# Designing a nanobody against dihydroneopterin aldolase

The target is dihydroneopterin aldolase from Paraburkholderia: MNVIDKNVLERPHLAASEMDVIFIEGFEGDTVIGIDPDELTTPQPVRIDLWAGVPHSHACDTDRIFDTIDYSKVHTALESLLATHKLQLLEALAETIAQMLLVDFGAHWVRVSLAKPRKFANVKAVGVTIERTVRWP

The starting nanobody, numbered sequentially along its chain like the target: QVQLVESGGGLVQAGGSLRLSCAASRSDVKIVIWGWYRQAPGKQRELVADINVNDRAVYADSVKGRFTIARDNAKNTAYLQMNSLKPEDTAVYYCNAVEAENLQESLWGQGTQVTVSS

Structure prediction before any mutation:
């Protein structure tokens, strides 16, 4: 609830009806992230929400979900990334996830939201949301 | 700087086949999207086919079933197999590539002429 899910209609290069989007919502894992002294070595919970899109093909019009971005492989890559990265900033981790989706998973557009739940006792979550694209003529 | 070199164009009779190739000038550059575009005289440049890192291909309706795009990452090369060619396929064909290191710009080849005679 801490990230407002924006519709794909807000992408600058494509009309919303021209994009097929997969998503992972509510991924939860532990990772070492942050620059505060109590964050430097102790894993903390993070929540990841991501959307990854490819342009809708007028040539592809049947059972397309498994012909686009394989969300099972994305899930596995997220678990590996949380276990192995050496990043400190939440923004840098979000950027790394976005680049992985664009470069390794064939996304043309991504939105990545990365949050620390209950970082402060009176706050549900703090985090960052980014959008990135591949320019496609 | 990476350059794209097209080859394989030429003159062919209707019903014939051609295979276009596009090679990146450096082997150490990762291409995330390869595309083929064409422009006939007096017309706008149009997408013919593209292919991403997962080998998912998209084709224009006018070429579906007749053309096949492929990529060979070892050679850093894309191909367009064009079968059952028609006179309306006559155009200059351009290769386009998006690099992993610069997702906000793409590269264009200089074009190769394909002419299909009746």
């Amino acid at each position: 609830m801490n990230v407002i899910d924006k519709n794909v209609l807000e992408r600058p290069h494509l009309a919303a009806s021209e994009m097929d989007v997969i998503f992972i919502e509510g991924f939860e894992g532990d990772t070492v992230i942050g620059i505060d002294p109590d964050e430097l070595t102790t894993p903390q919970p993070v929540r990841i929400d991501l959307w990854a899109g490819v342009p809708h093909s007028h040539a592809c019009d049947t059972d397309r979900i498994f012909d686009t971005i394989d969300y099972s492989k994305v899930h596995t890559a997220l678990e590996s990334l949380l276990a192995t990265h050496k990043l400190q900033l939440l923004e840098a981790l979000a950027e790394t996830i976005a680049q992985m989706l664009l470069v390794d998973f064939g996304a043309h557009w991504v939105r990545v939201s990365l949050a620390k739940p209950r970082k402060f006792a009176n706050v549900k979550a703090v985090g960052v949301t980014i959008e990135r694209t591949v320019r496609w003529p | 700087q990476v350059q794209l070199v097209e080859s394989g164009g030429g003159l062919v009779q209707a019903g014939g086949s051609l295979r276009l190739s596009c090679a990146a000038s450096r082997s150490d550059v990762k291409i995330v999207i390869w595309g083929w575009y064409r422009q006939a005289p007096g017309k706008q440049r149009e997408l013919v086919a593209d292919i991403n890192v997962n080998d998912r291909a998209v084709y224009a309706d006018s070429v579906k079933g007749r053309f096949t795009i492929a990529r060979d990452n070892a050679k850093n090369t894309a191909y367009l197999q064009m079968n059952s060619l028609k006179p309306e396929d006559t155009a200059v064909y351009y290769c386009n590539a998006v690099e992993a290191e610069n997702l906000q710009e793409s590269l264009w080849g200089q074009g190769t002429q394909v002419t299909v005679s009746s």

All structures and binding effects here are computed predictions, and none is a measurement.

## CDR1 and CDR3

Design 1 makes the change I33A in CDR1, where Ile33 rests against the target's His108, Val134 and Trp136. Is this a gain or a loss for binding?

Prediction: Seemingly a large loss, with no reliable bound arrangement. Alanine is probably too short to fill the space among these side chains. The starting design remains the running best.

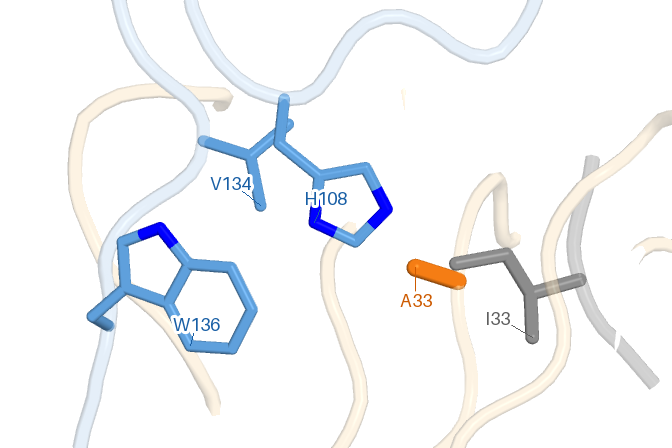
I33A beside the target's His108, Val134 and Trp136, with the old side chain gray, the new one orange and target residues blue. Dashes in these pictures mark polar contacts in a single prediction; the text counts only contacts that most of the models share.

Design 2 tries E101K in CDR3, where Glu101 has no lasting contact with the target. Would this be a step backward?

Prediction: Yes, binding worsens, and the change is dropped. Lysine makes no lasting contact either, so the contacts do not explain the result.

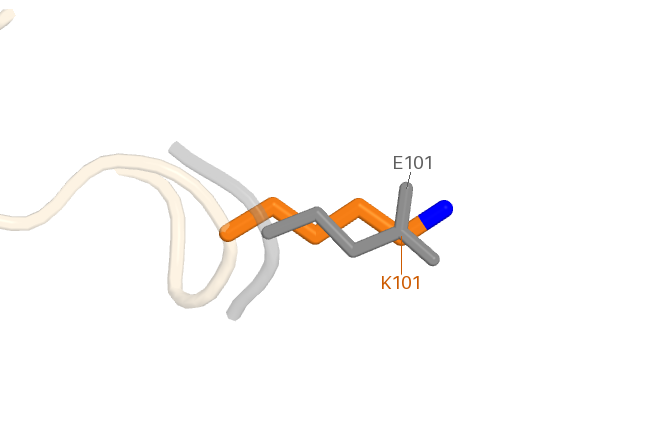
E101K, with no target residue close enough to draw.

## Around CDR2

Design 3 carries D50Y. Asp50, in CDR2, hydrogen-bonds to the target's Trp136. Does tyrosine improve on the running best?

Prediction: No, it is on par, so Asp50 stays. The ring lies against the target's Pro55, His108, Trp136 and Pro137. However, the binder's Ile33 loses Trp136, and its Asn96 and Trp108 lose Pro137, so the new packing may merely replace the old.

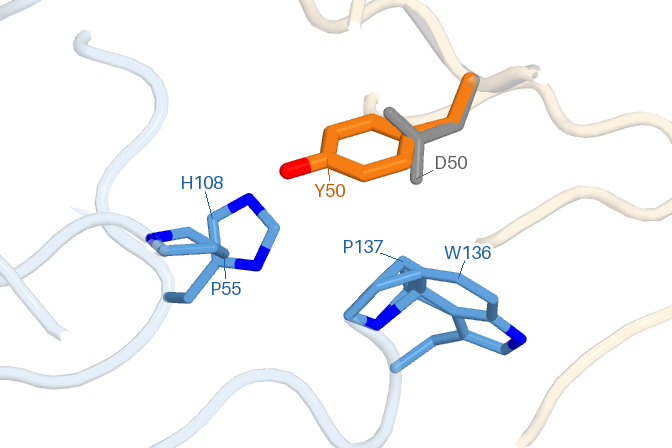
D50Y with the target's Pro55, His108, Trp136 and Pro137, the old binder laid onto the new pose.

Design 4 combines N54H in CDR2 with N96D in CDR3. Asn54 hydrogen-bonds to the backbone of the target's Phe105, and Asn96 touches the target's Pro137. Does binding gain or lose?

Prediction: It appears to lose heavily, and no convincing complex forms. Histidine might disturb the hydrogen bond, or aspartate might put a charge against nonpolar proline, but the effects cannot be separated. Neither change is kept.

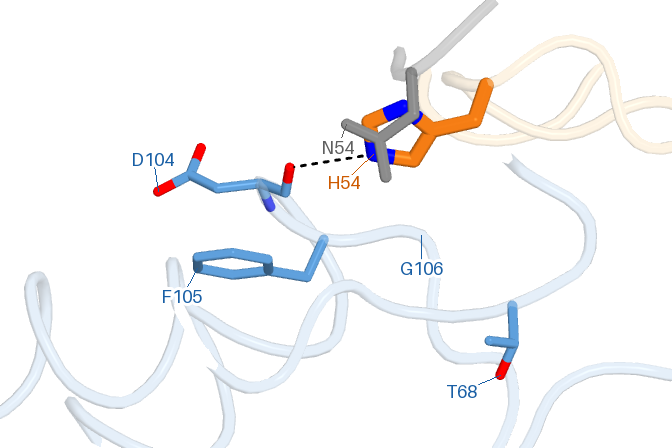
N54H near the target's Thr68, Asp104, Phe105 and Gly106.

Design 5 pairs D55G in CDR2 with E99P in CDR3. Neither original residue holds a steady contact with the target. Would the pair set the binder back?

Prediction: Yes, severely; the binding position becomes uncertain, and both are discarded. Contacts offer no explanation. Glycine loosens a backbone and proline restricts it, so either could reshape its loop.

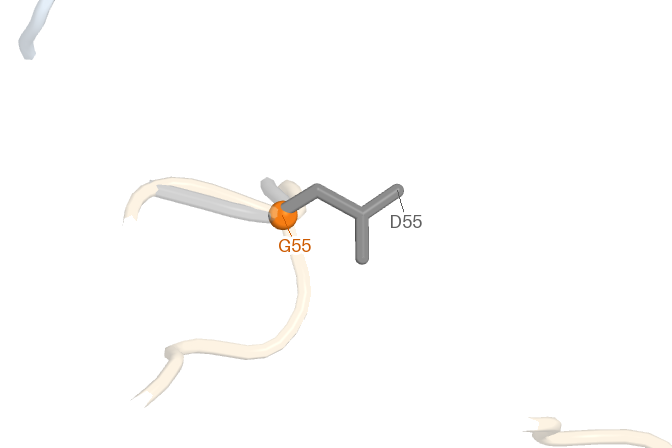
D55G, the variant laid onto the earlier design's pose, with no target residue near enough to draw.

Design 6 introduces V58S in CDR2, where Val58 only grazes the target's Ser57. Is this an improvement?

Prediction: No, it is a step backward, without a dependable binding position, so valine stays. So faint a contact hardly explains this, though small, polar serine may support the surrounding structure less well.

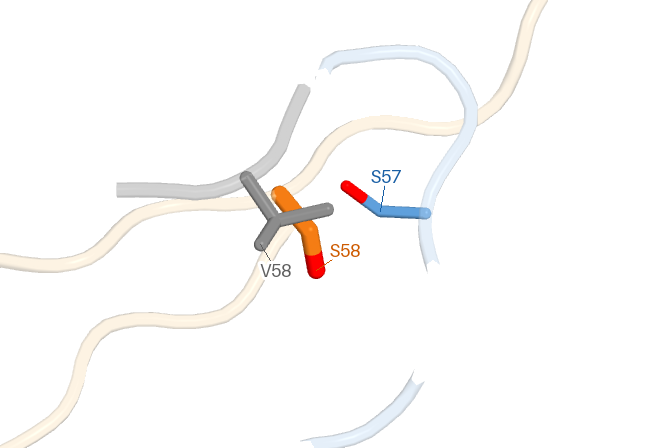
V58S beside the target's Ser57.

## The target's tail and helix

Design 7 makes the change S106Y in CDR3. Ser106 just brushes Arg135 and Pro137 in the target's C-terminal tail. Would you expect a gain or a loss?

Prediction: Seemingly a gain, and this becomes the running best. Tyr106 lies against Arg135, plausibly because an aromatic ring offers arginine a broad surface that serine lacks. The binder's Val98 also shifts from the target's Val134 to Arg135, while its Tyr37 and Asn96 release Pro137.

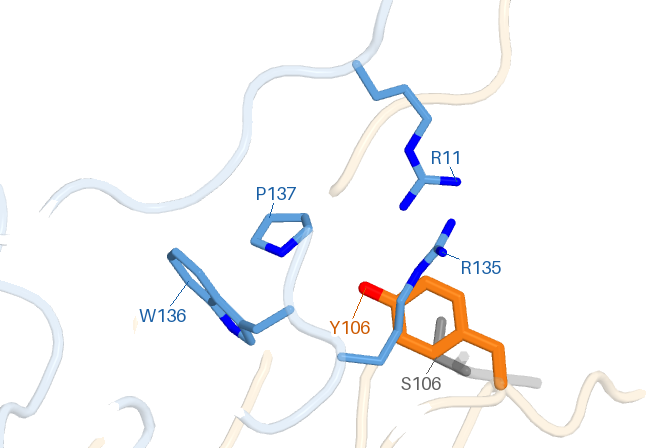
S106Y with the target's Arg11, Arg135, Trp136 and Pro137.

Design 8 adds N54I, replacing the CDR2 asparagine that hydrogen-bonds to the backbone of the target's Phe105. Would this be a step backward?

Prediction: No, a step forward, and the running best now holds S106Y and N54I. Isoleucine gives up the hydrogen bond and nestles against the target's Thr68, Ile69 and Phe105. Covering this largely hydrophobic patch is probably worth more than the polar bond.

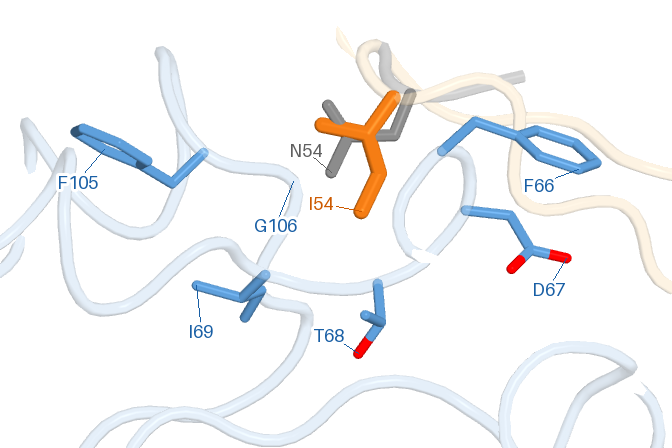
N54I among target residues including Thr68, Ile69 and Phe105.

Design 9 tries V32L in CDR1, where Val32 meets Val103 on the target's helix. Does leucine improve on the running best?

Prediction: No, it is a long step backward, and Val32 stays. Leucine still reaches Val103, but the binder's Leu103 loses the target's Leu102 and Val103, and its Ile33 loses Trp136. The longer side chain probably pushes its neighbors out of position.

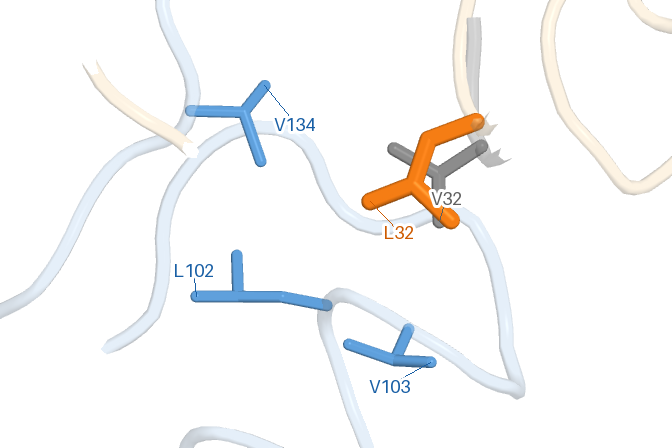
V32L beside the target's Leu102, Val103 and Val134.

## CDR2 and the charges near it

Design 10 carries V58Y. In the running best, the binder's Val58 sits against the target's Pro55. Is tyrosine a gain or a loss?

Prediction: Seemingly neither, so valine stays. Tyr58 leaves Pro55 and only skims the target's Trp136, while the binder's Tyr106 gains packing and a hydrogen bond with the backbone of the target's Pro137. These shifts may cancel.

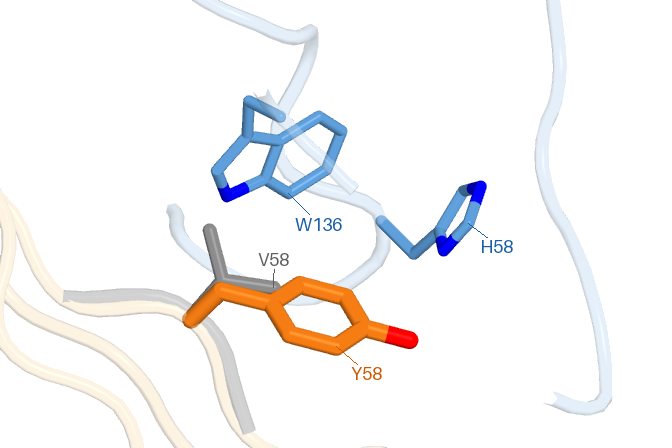
V58Y with the target's His58 and Trp136, the old binder laid onto the new pose.

Design 11 combines K30R in CDR1 with R56I in CDR2. Lys30 now touches only the target's Val103. Arg56 forms a salt bridge with the target's Asp20, contacts its Val54 and Ser57, and hydrogen-bonds to the backbones of its Pro55 and Asp67. Would the pair set the binder back?

Prediction: No, it moves forward, and both changes join the running best. Arg30 keeps Val103 and forms a salt bridge with the target's Asp104. Ile56 trades the polar bonds for packing against the target's Val54, Pro55 and Asp67, while the binder's Ile54 loses Thr68. The new bridge, the nonpolar packing or both could be responsible.

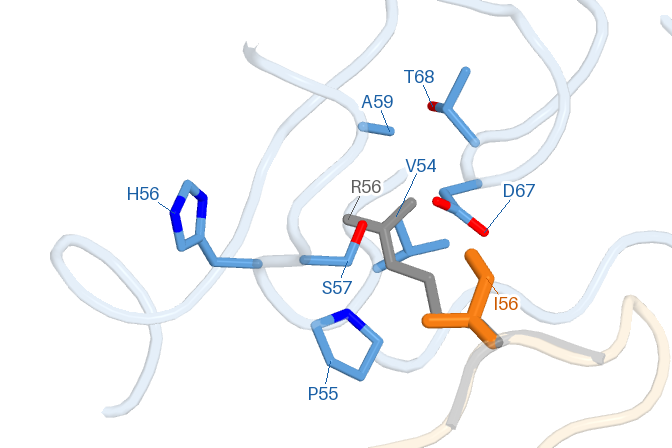
R56I among target residues including Val54, Pro55, Ser57 and Asp67.

Design 12 applies I54N, returning to asparagine where the binder's Ile54 covers the target's Ile69 and Phe105. Is this an improvement?

Prediction: No, it is much worse, and Ile54 stays. The hydrogen bond to the Phe105 backbone returns, but the binder's Ile33 and Asp50 lose the target's Trp136, and its Ile56 loses Asp67. Together with design 8, this suggests that hydrophobic packing here helps seat the whole binder.

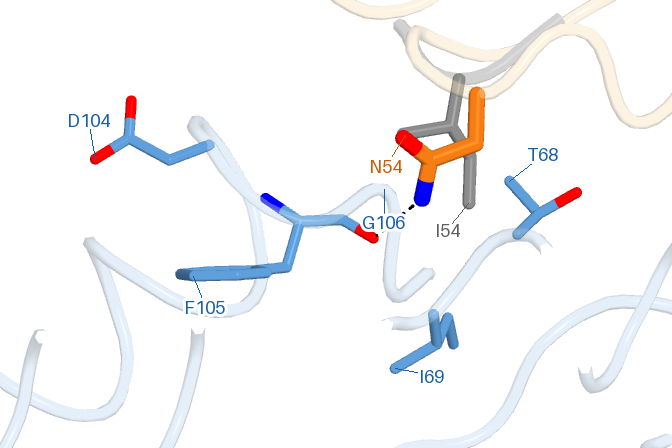
I54N among target residues including Ile69 and Phe105.

Design 13 tries R30F in CDR1, where Arg30 leans on the target's Val103 and pairs with its Asp104. Does binding gain or lose?

Prediction: It appears to lose greatly, with no trustworthy complex, so Arg30 stays. Phenylalanine cannot form the salt bridge, and its rigid ring may fit poorly where flexible lysine and arginine both fit.

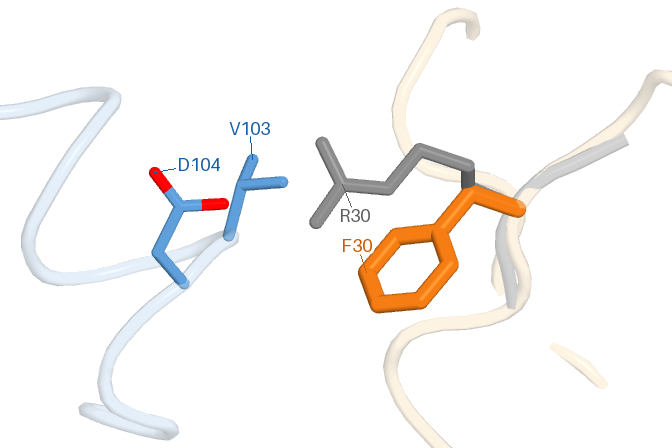
R30F with the target's Val103 and Asp104, the variant laid onto the earlier design's pose.

## CDR3 along the target's tail

Design 14 makes the change Y106D in CDR3, where Tyr106 lies against the target's Arg135. Would aspartate be a step backward?

Prediction: Yes, binding worsens sharply, and tyrosine is retained. Asp106 contacts the target's Arg11 instead and forms a salt bridge with it. The binder's Tyr37 gains a hydrogen bond to Arg135, but its Ile33 and Asp50 lose the target's Trp136. The new charge pair may draw the binder out of alignment.

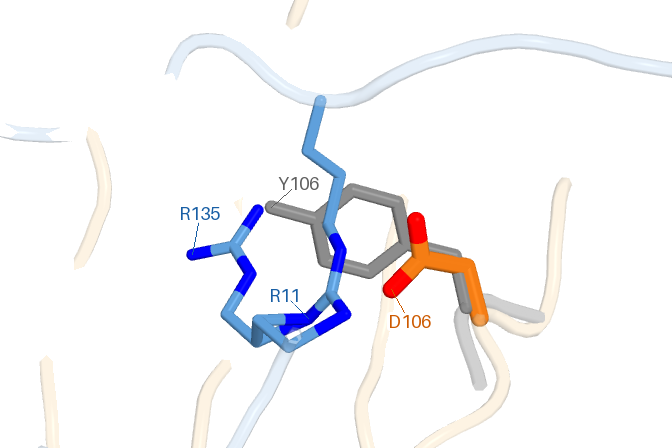
Y106D with the target's Arg11 and Arg135, the old binder laid onto the new pose.

Design 15 pairs V58I in CDR2 with L103Y in CDR3. Val58 touches the target's Pro55. Leu103 fits against the target's Leu102, Val103 and Val134, and its backbone hydrogen-bonds to that of Arg135. Does the pair improve on the running best?

Prediction: No, it falls far behind and finds no reliable placement, so neither change is kept. Tyrosine may be too bulky for leucine's niche, but a contribution from V58I cannot be excluded.

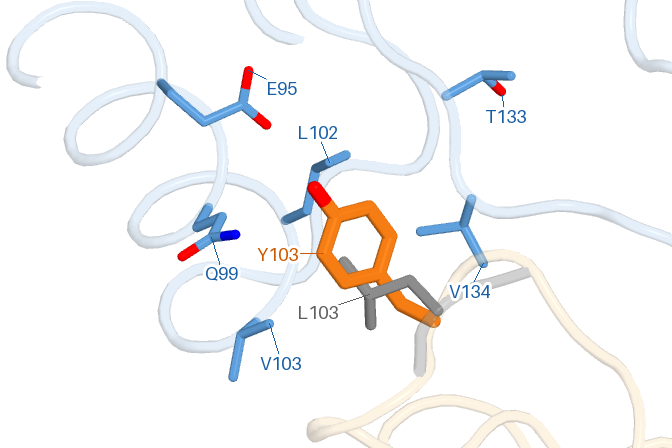
L103Y among target residues including Leu102, Val103 and Val134.

Design 16 tries L103M alone, at the same CDR3 leucine beside the target's Leu102, Val103 and Val134. Is this a gain or a loss?

Prediction: Seemingly a loss, so leucine stays. Methionine keeps the backbone bond and the contacts with Leu102 and Val134, but misses Val103. Leucine's branched shape probably fills the niche better.

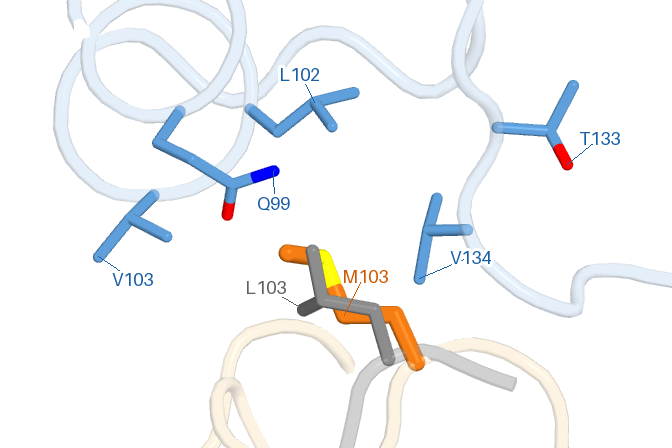
L103M among target residues including Leu102, Val103 and Val134.

## What the target wants

The best overall is design 11, carrying K30R, N54I, R56I and S106Y: QVQLVESGGGLVQAGGSLRLSCAASRSDVRIVIWGWYRQAPGKQRELVADINVIDIAVYADSVKGRFTIARDNAKNTAYLQMNSLKPEDTAVYYCNAVEAENLQEYLWGQGTQVTVSS

It is predicted to bind far better than the starting design, and its interface is modelled with confidence.

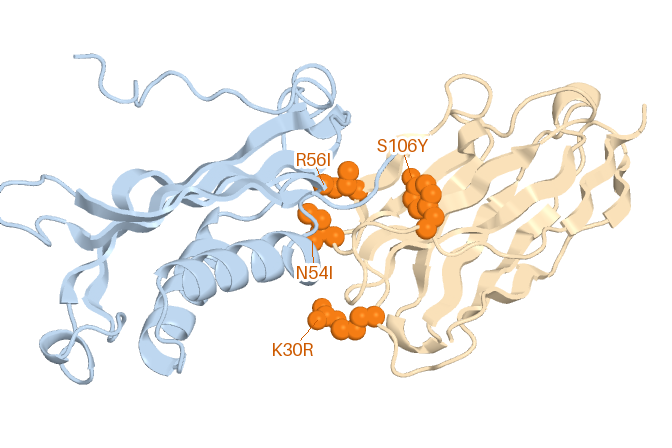
The whole final complex, with the target pale blue, the binder pale orange and side chains that differ from the start as orange spheres.

The predictions favor closely fitted, branched hydrophobic side chains on the binder: Ile33 against the target's His108, Val134 and Trp136, Val32 and Leu103 against its helix, and Ile54 over its Ile69 and Phe105. They also favor an aromatic ring at binder position 106 against the target's Arg135. Arg30, paired with the target's Asp104, and Ile56, against its Val54 and Pro55, are favored as a combination.

Hydrogen bonds complete the modelled interface. The binder's Asp50 bonds to the target's Trp136, Asn52 to Gly106 and His108, Gln104 to Thr133, and the Leu103 backbone to Arg135. Tyrosine is tolerated at binder positions 50 and 58 but brings no predicted benefit.

The predictions argue against shrinking the binder's Ile33, enlarging Val32, replacing Leu103, or placing phenylalanine at 30, serine at 58 or lysine at 101. They also disfavor trading packing at 54 or 106 for a polar bond, especially when the binder's hold on the target's Trp136 slips as well.